Side chains at the interface between a nanobody and a DUF4242 protein

The target is a bacterial DUF4242 domain-containing protein, possibly just one domain of it. Its sequence: MPRYLIERDLPGAANLTTEDLAKIARTSNDAVASLGVPYTWVTSYVAGDKIYCVHEAQDAETIREHARRGGFPCTLVAEVTNEFGPQTADLMPAR

The binder is a 123-residue nanobody, numbered sequentially rather than by an antibody scheme. Its starting sequence: EVQLVESGGGLVQPGRSLTLSCAASGFIVSKNTVGWYRQAPGKQRELVAAIFSKIANYADSVKGRFTISRDNAKNSIYLQMNSLRPEDTALYYCAKANENVLFWPAAEDVAYWGQGTQVTVSS

In silico complex, binder last:
Amino acid sequence: MPRYLIERDLPGAANLTTEDLAKIARTSNDAVASLGVPYTWVTSYVAGDKIYCVHEAQDAETIREHARRGGFPCTLVAEVTNEFGPQTADLMPAR
Amino acid sequence: EVQLVESGGGLVQPGRSLTLSCAASGFIVSKNTVGWYRQAPGKQRELVAAIFSKIANYADSVKGRFTISRDNAKNSIYLQMNSLRPEDTALYYCAKANENVLFWPAAEDVAYWGQGTQVTVSS
């Protein structure tokens, strides 16, 4: 399934407590279960006034429907087309 | 029994300010998503502002002018409305969202409504 990066504008997100994050996670898991289609919540990062989520779903419409069901903002939904890191340099010998 | 009682509505001139209050009972405001909605004549109810934990969200039409806040000791929520415009004229409702919607509950995601308080912005 395609992987998506989602940006969510949530002013004050840096101040969310562990209890808050647990309720957010339960809400997300319940929304996933309600979709009735394959869907994976991979991980989420709280960074400043934003939450960045990585989900896998068939299309961006499914990502937006998950967001509607859970009441999650969706500022950006972008398909992840490539992933790379420090070891990617090893795939191309020095010229 | 869940109850939400709004107050503070009235008639004000454009550019003025108004503070709405909502006293809640039957649930703990600080553990739920609560918000303010409005319904102008001939329009559907629309979310104006919602608060969950320390996160407040606003409709684009009111950002920078309206502020939602909470007083946990009084189990109450407030809406400070500054720089009021004629298009802000509406019946304003305090509401508790369903537990399955956190940050931006649409009107259909509301579990309990207050009775509403009228705000009229007119010369």
């Amino acid at each position: 399934m395609p992987r998506y990066l989602i940006e969510r504008d949530l002013p004050g997100a840096a101040n969310l407590t562990t209890e808050d994050l647990a309720k957010i996670a339960r809400t997300s898991n319940d929304a996933v279960a309600s979709l009735g289609v394959p869907y994976t919540w991979v991980t989420s990062y709280v960074a400043g006034d934003k939450i960045y989520c990585v989900h896998e779903a068939q299309d961006a419409e499914t990502i937006r429907e998950h967001a509607r069901r859970g009441g999650f903002p969706c500022t950006l939904v972008a398909e992840v087309t490539n992933e790379f890191g420090p070891q990617t340099a090893d795939l191309m010998p020095a010229r | 029994e869940v109850q939400l009682v709004e107050s503070g509505g009235g008639l004000v001139q454009p550019g003025r300010s108004l503070t709405l209050s909502c006293a809640a009972s039957g649930f703990i405001v600080s553990k739920n998503t609560v918000g303010w909605y409005r319904q102008a004549p001939g329009k559907q109810r629309e979310l104006v502002a919602a608060i969950f934990s320390k996160i407040a969200n606003y409709a684009d039409s009111v950002k920078g002018r309206f502020t939602i806040s909470r007083d946990n000791a009084k189990n109450s929520i407030y809406l400070q409305m500054n720089s009021l415009r004629p298009e802000d004229t509406a019946l304003y409702y305090c509401a508790k969202a369903n537990e399955n919607v956190l940050f931006w509950p649409a009107a259909e995601d509301v579990a309990y409504w207050g009775q509403g308080t009228q705000v009229t912005v007119s010369s």

The site on the target combines a helical face, carrying D20, K23, I24 and T27, with loops around L10 and G71. At the start, the binder's CDR2 loop rests F52 on target K23, hydrogen-bonds S53 to target D20, and sets I55 against target L10, G12 and L16. In CDR3, L102 lies along the helix and F103 nestles among target L10, I24, F72 and P73, while the backbone pairs with that of target G70 and G71.

All structures and outcomes here are computed, and none is measured in a laboratory. Each mutant is compared with its parent, the best design so far, and residues belong to the binder unless marked as the target's.

Is the I55G/N100Q/F103W mutant predicted to be the better binder? Prediction: no, far worse. The binder can no longer be placed reliably. Glycine removes the side chain that lay against target L10 and L16, and tryptophan may crowd the space that F103 filled. Either could be responsible, and N100Q, at the rim, cannot be judged separately.

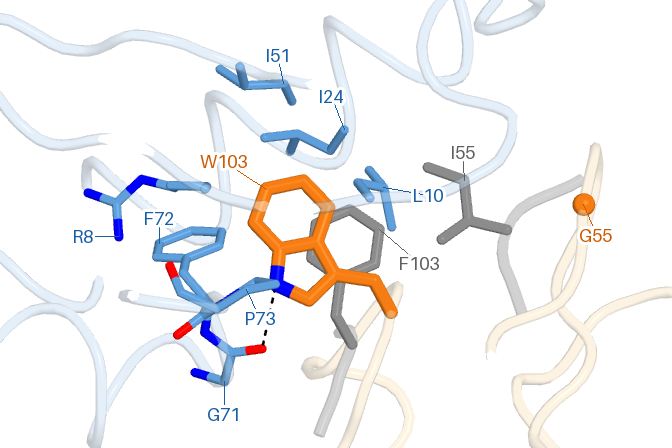
F103W and I55G near target L10, I24, F72 and P73, with old side chains gray, new ones orange and target residues blue. In every panel, a dashed line is a polar contact in that particular model; the text counts only contacts that most of the models share.

Could F52W/W104Y cost the binder some of its grip? Prediction: no, the grip tightens, and this mutant becomes the parent. Where F52 met only target K23, the broader W52 also covers target D20 and I24. Y104 keeps the backbone hydrogen bond to target G71 and now leans on target G71 and P73. Elsewhere, K54 gains a salt bridge to target D20, and E99 replaces K31 in a backbone hydrogen bond to target K23. Fuller coverage of the helix plausibly helps, though either edit may contribute.

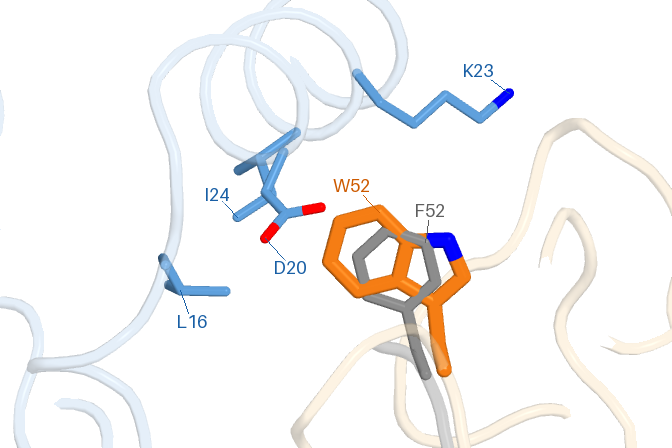
F52W beside target L16, D20, K23 and I24.

Is A56T/N100G likely to hurt the interaction? Prediction: yes, it likely does. T56 brushes target P11, where alanine had no lasting contact, and G100 grazes the same rim as asparagine did. However, E99 loses its backbone hydrogen bond to target K23, perhaps because a neighbouring glycine loosens CDR3.

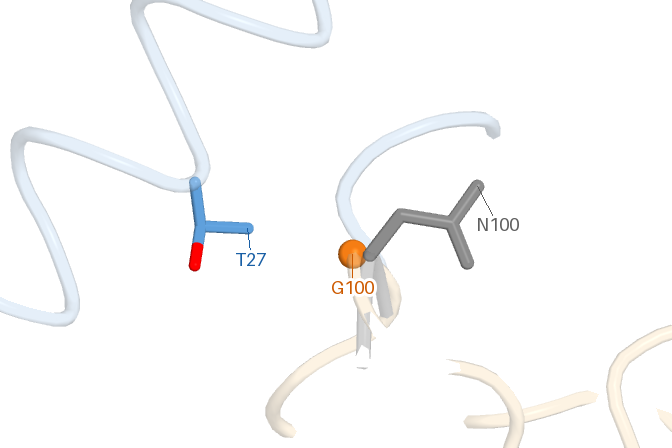
N100G near target T27.

Is I55K/L102T/F103Q favourable or unfavourable for binding? Prediction: strongly unfavourable. No dependable complex emerges. Hydrophobic side chains that covered target L10, L16, I24 and F72 become charged or polar, and burying these would probably cost them their water with little in return.

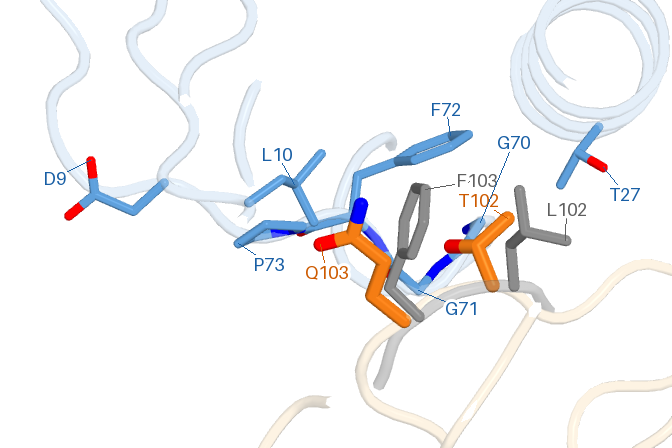
F103Q and L102T laid onto the parent's pose, near target L10, T27, F72 and P73.

Should we expect A97I/N100S/A106E to bind better? Prediction: no, about the same, so the parent stays. CDR3 positions 97 and 106 make no lasting target contact before or after. Serine at 100 skims target T27, R69 and G70 as asparagine did, so the interface sees little change.

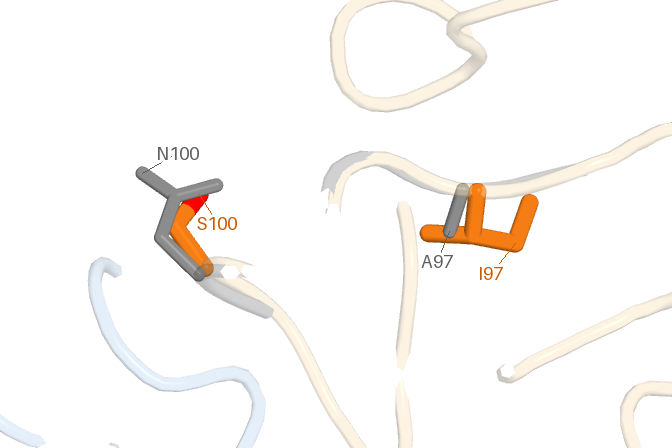
N100S and A97I, with no target residue close enough to be drawn.

Could S53K/F103L weaken the binder's hold? Prediction: yes, severely. The binder finds no convincing position. A long lysine may not fit where serine hydrogen-bonded to target D20, despite its complementary charge. Leucine remains hydrophobic but lacks the flat ring that lay against target F72 and P73.

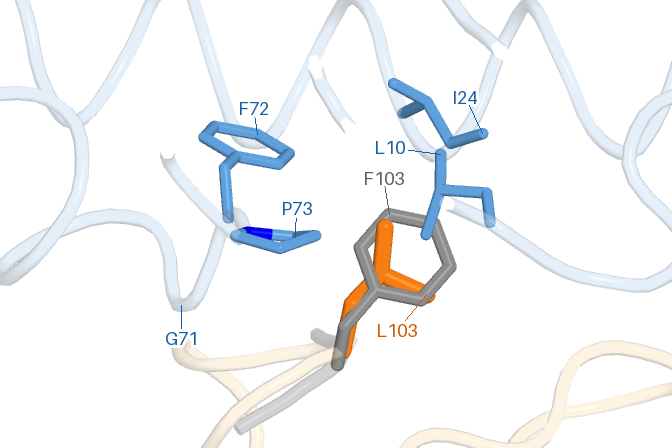
F103L among target L10, I24, G71, F72 and P73.

Would N57H/V101H/L102R be likely to harm the interaction? Prediction: yes, badly. The modelled placement is too uncertain to give new contacts. N57 and V101 touched the target only lightly, whereas L102 pressed on target K23 and I24. Arginine is therefore the natural suspect, bringing positive charge to a greasy spot beside a lysine, although the histidines may share the blame.

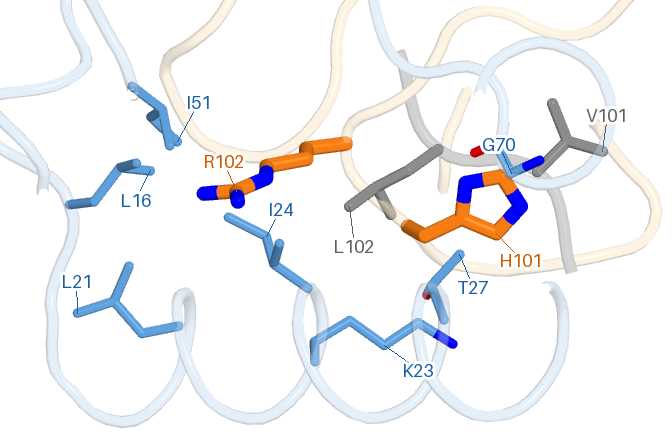
L102R and V101H laid onto the parent's pose, near target K23, I24, T27 and G70.

Does N57T/Y104W count for or against binding? Prediction: for it, and both edits pass into the new parent. T57 in CDR2 brushes target L10 just as asparagine did. W104 keeps the backbone bond to target G71 but gives up tyrosine's packing. The contacts do not explain this gain.

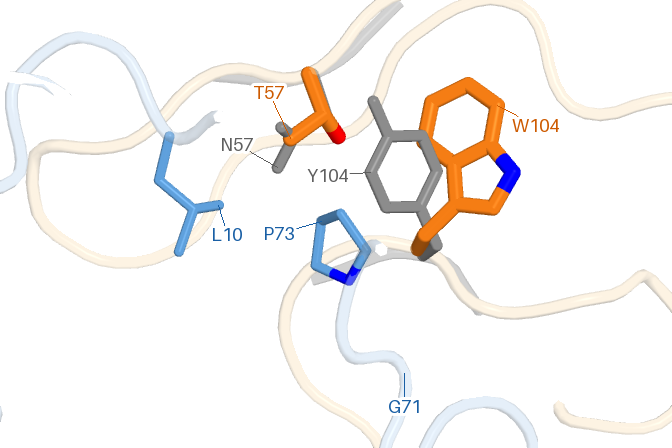
Y104W and N57T with target L10, G71 and P73.

Is W104Q/D109R predicted to improve on this parent? Prediction: no, it is comparable, and the parent stays. Q104 retains the backbone bond to target G71 and rests on target P73, suggesting that a ring is dispensable here. D109 grazed target R68, while R109 sits near the like charge of target R69, and F103 loses its backbone bond to target G71. Small gains and losses may cancel.

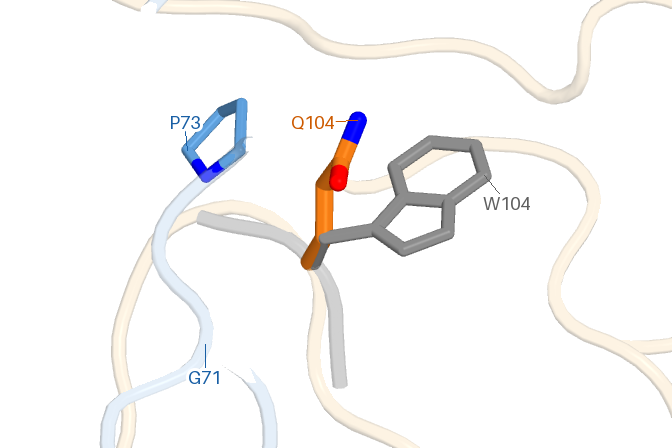
W104Q beside target G71 and P73.

Might N98T/N100F/W104Y loosen the grip? Prediction: no, it tightens, and this mutant is now the parent. Position 98 still has no steady contact. F100 stays lightly against target T27, R69 and G70 but also reaches target D30, and Y104 again lies on target P73. The rings may cover the edges of the site better, though this mutant cannot apportion the credit.

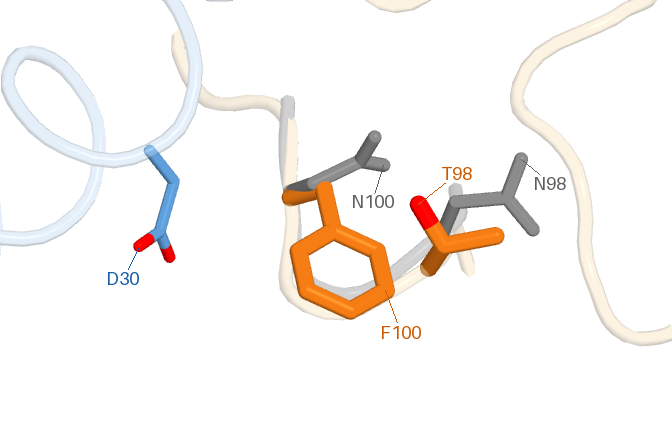
N100F and N98T with target D30.

Is S53N/L102Y likely to damage the interaction? Prediction: yes, it likely does. N53 still hydrogen-bonds to target D20, but Y102 keeps only target K23, losing target I24 and T27 and the backbone bond to target G70. W52 slips off target K23, and K54 parts from target N15 and D20. A new backbone hydrogen bond from F100 to target T27 apparently cannot compensate. The bulkier tyrosine may be levering the binder away.

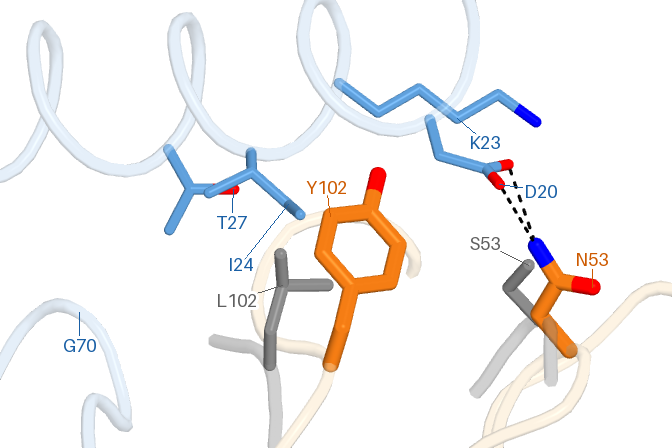
L102Y and S53N near target D20, K23, I24, T27 and G70.

Is T33V/F100N favourable or unfavourable? Prediction: strongly unfavourable. Position 33 in CDR1 has no lasting target contact with either side chain. N100 no longer reaches target D30, E99 and L102 lose their backbone bonds, and L102 leaves target T27. Phenylalanine may help hold CDR3 in shape despite its light contact, but an indirect effect of T33V is also possible.

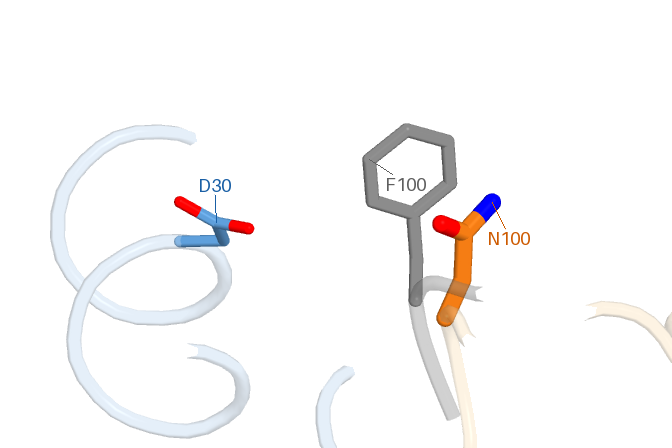
F100N near target D30.

Is the K54H/I55E mutant expected to be the better binder? Prediction: no, far worse. No trustworthy arrangement is found. Histidine, mostly uncharged, is a poor substitute in the salt bridge to target D20, and glutamate brings charge to where isoleucine covered target L10, G12 and L16. Both plausibly undermine CDR2.

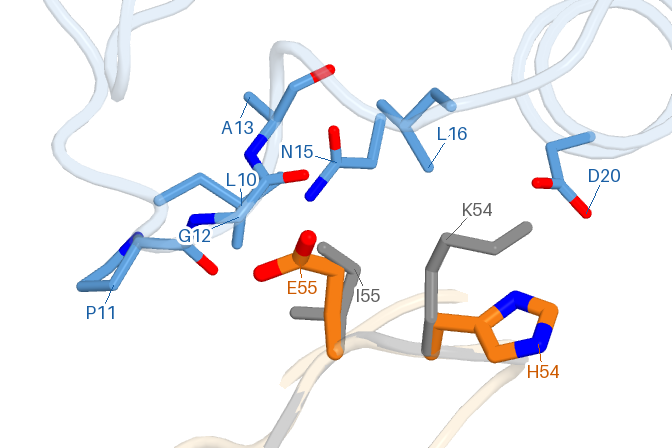
I55E and K54H laid onto the parent's pose, near target L10, G12, N15, L16 and D20.

Could V101A/L102I/Y104W cost some grip? Prediction: yes, a great deal. A101 merely grazes target G70, on which valine sat firmly, and W104 loses target P73. I102 keeps its backbone bond but trades target K23 for target F72. Tryptophan at 104 served in an earlier parent, so suspicion falls more on the other two edits.

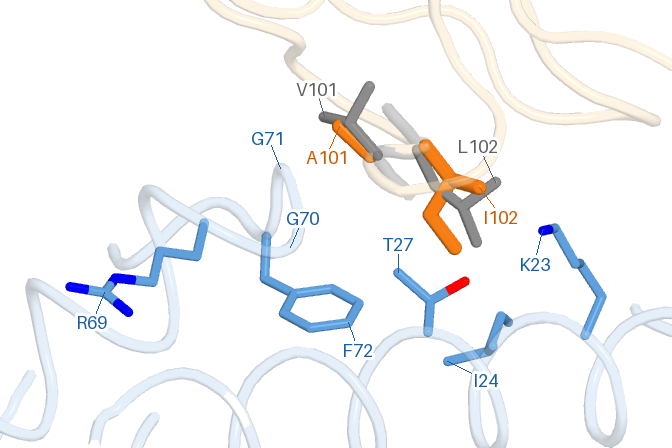
L102I and V101A with target K23, I24, T27, G70 and F72.

Would you expect S53R/F100Y/L102W to hurt the interaction? Prediction: yes, greatly. The binder has no clear seat on the target. All three side chains grow, and crowding seems likeliest where serine met target D20 and leucine fitted against the helix. We learn little about tyrosine at 100 by itself.

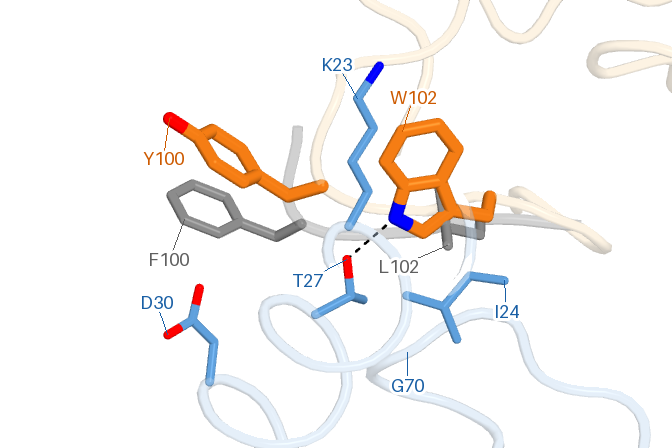
L102W and F100Y near target K23, I24, T27, D30 and G70.

Does W52I/I55Y favour or disfavour binding? Prediction: it strongly disfavours it. The complex cannot be modelled with confidence. Isoleucine probably cannot span target D20, K23 and I24 as tryptophan did, while tyrosine may be too large beside target G12. Shape seems to matter as well as hydrophobicity.

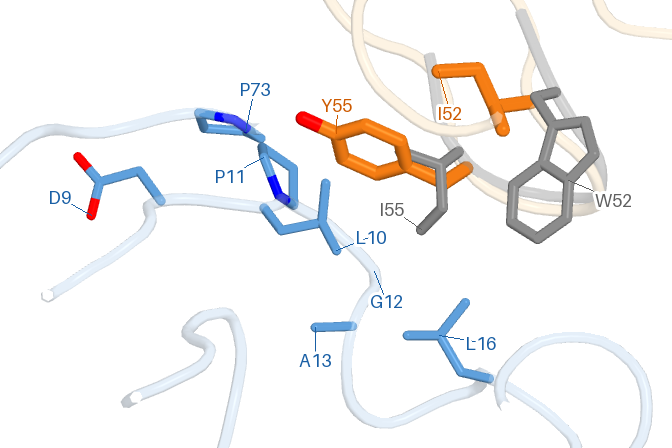
I55Y and W52I near target L10, P11, G12 and L16.

Is K54E/I55V/E99R predicted to bind better? Prediction: no, far worse. E54 still lies against target N15, but the salt bridge is gone, and its charge may repel target D20. The shorter V55 loses target G12, and R99 only brushes target K23, without the backbone bond. A56 gains a backbone bond to target P11, apparently too little to offset these losses.

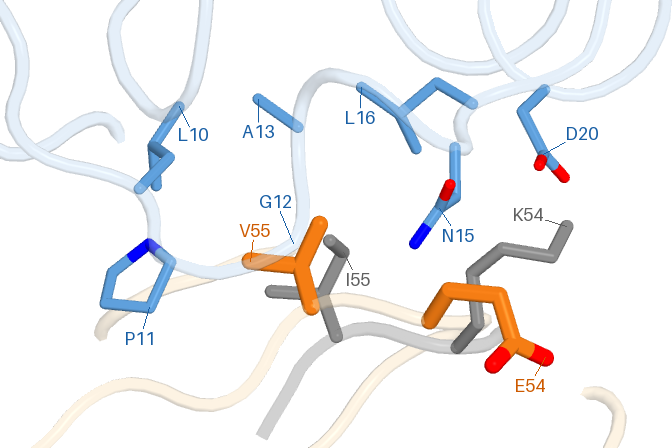
I55V and K54E with target L10, G12, N15, L16 and D20.

Could L102I/Y104N slacken the binder's hold? Prediction: yes, sharply. The backbone bonds at both positions survive, but I102 loses target T27, and N104 rests on target G71 instead of target P73. These modest shifts hardly explain so large a drop. Still, both mutants containing L102I fare very poorly, hinting that branching next to the backbone suits this position badly.

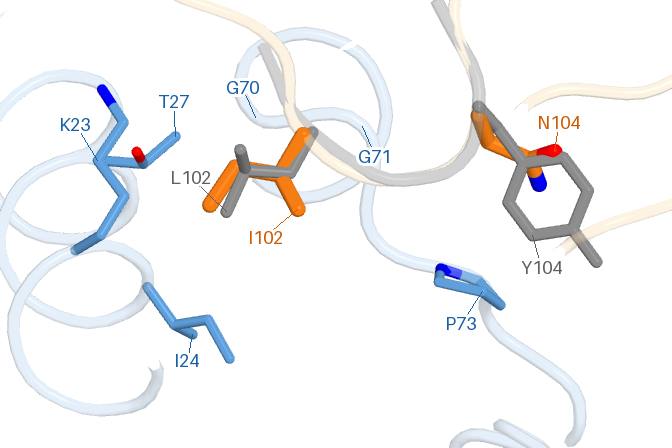
L102I and Y104N near target K23, I24, T27, G71 and P73.

The best design overall carries F52W/N57T/N98T/N100F/W104Y. It is predicted to bind far better than the start, with a confidently modelled interface. Its sequence: EVQLVESGGGLVQPGRSLTLSCAASGFIVSKNTVGWYRQAPGKQRELVAAIWSKIATYADSVKGRFTISRDNAKNSIYLQMNSLRPEDTALYYCAKATEFVLFYPAAEDVAYWGQGTQVTVSS

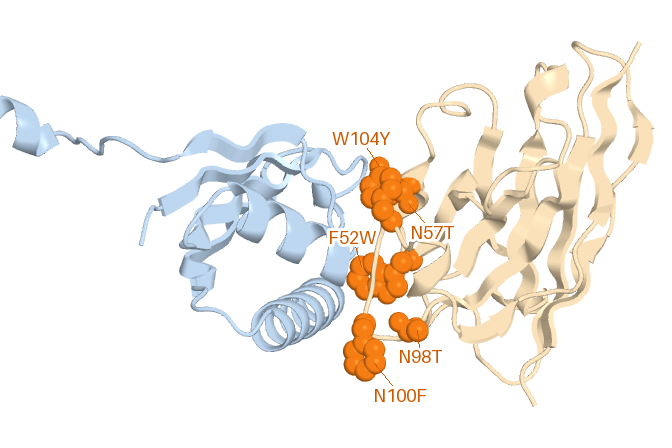
The whole final complex, with the target pale blue, the binder pale orange and side chains that differ from the start as orange spheres.

What, then, does this target want? Since the edits always come in groups, the preference at each position is an inference. In CDR2, the predictions favour a broad aromatic at 52 over the target helix, a small hydrogen-bonding residue at 53 and a positive charge at 54 for target D20, and isoleucine at 55 against target L10, G12 and L16.

In CDR3, they favour valine at 101, leucine at 102 against target K23, I24 and T27, and phenylalanine at 103 among target L10, I24, F72 and P73. Backbone hydrogen bonds from 99, 102 and 104 fasten the loop to target K23, G70 and G71. Phenylalanine at 100 appears to support this arrangement, while 104 is more tolerant, with tyrosine adding contact to target P73. The predictions argue against charge at 55 or 102, polar replacements at 102 or 103, an acid at 54, long side chains at 53, and changes in size or branching at 55, 102 and 103, even those that look conservative.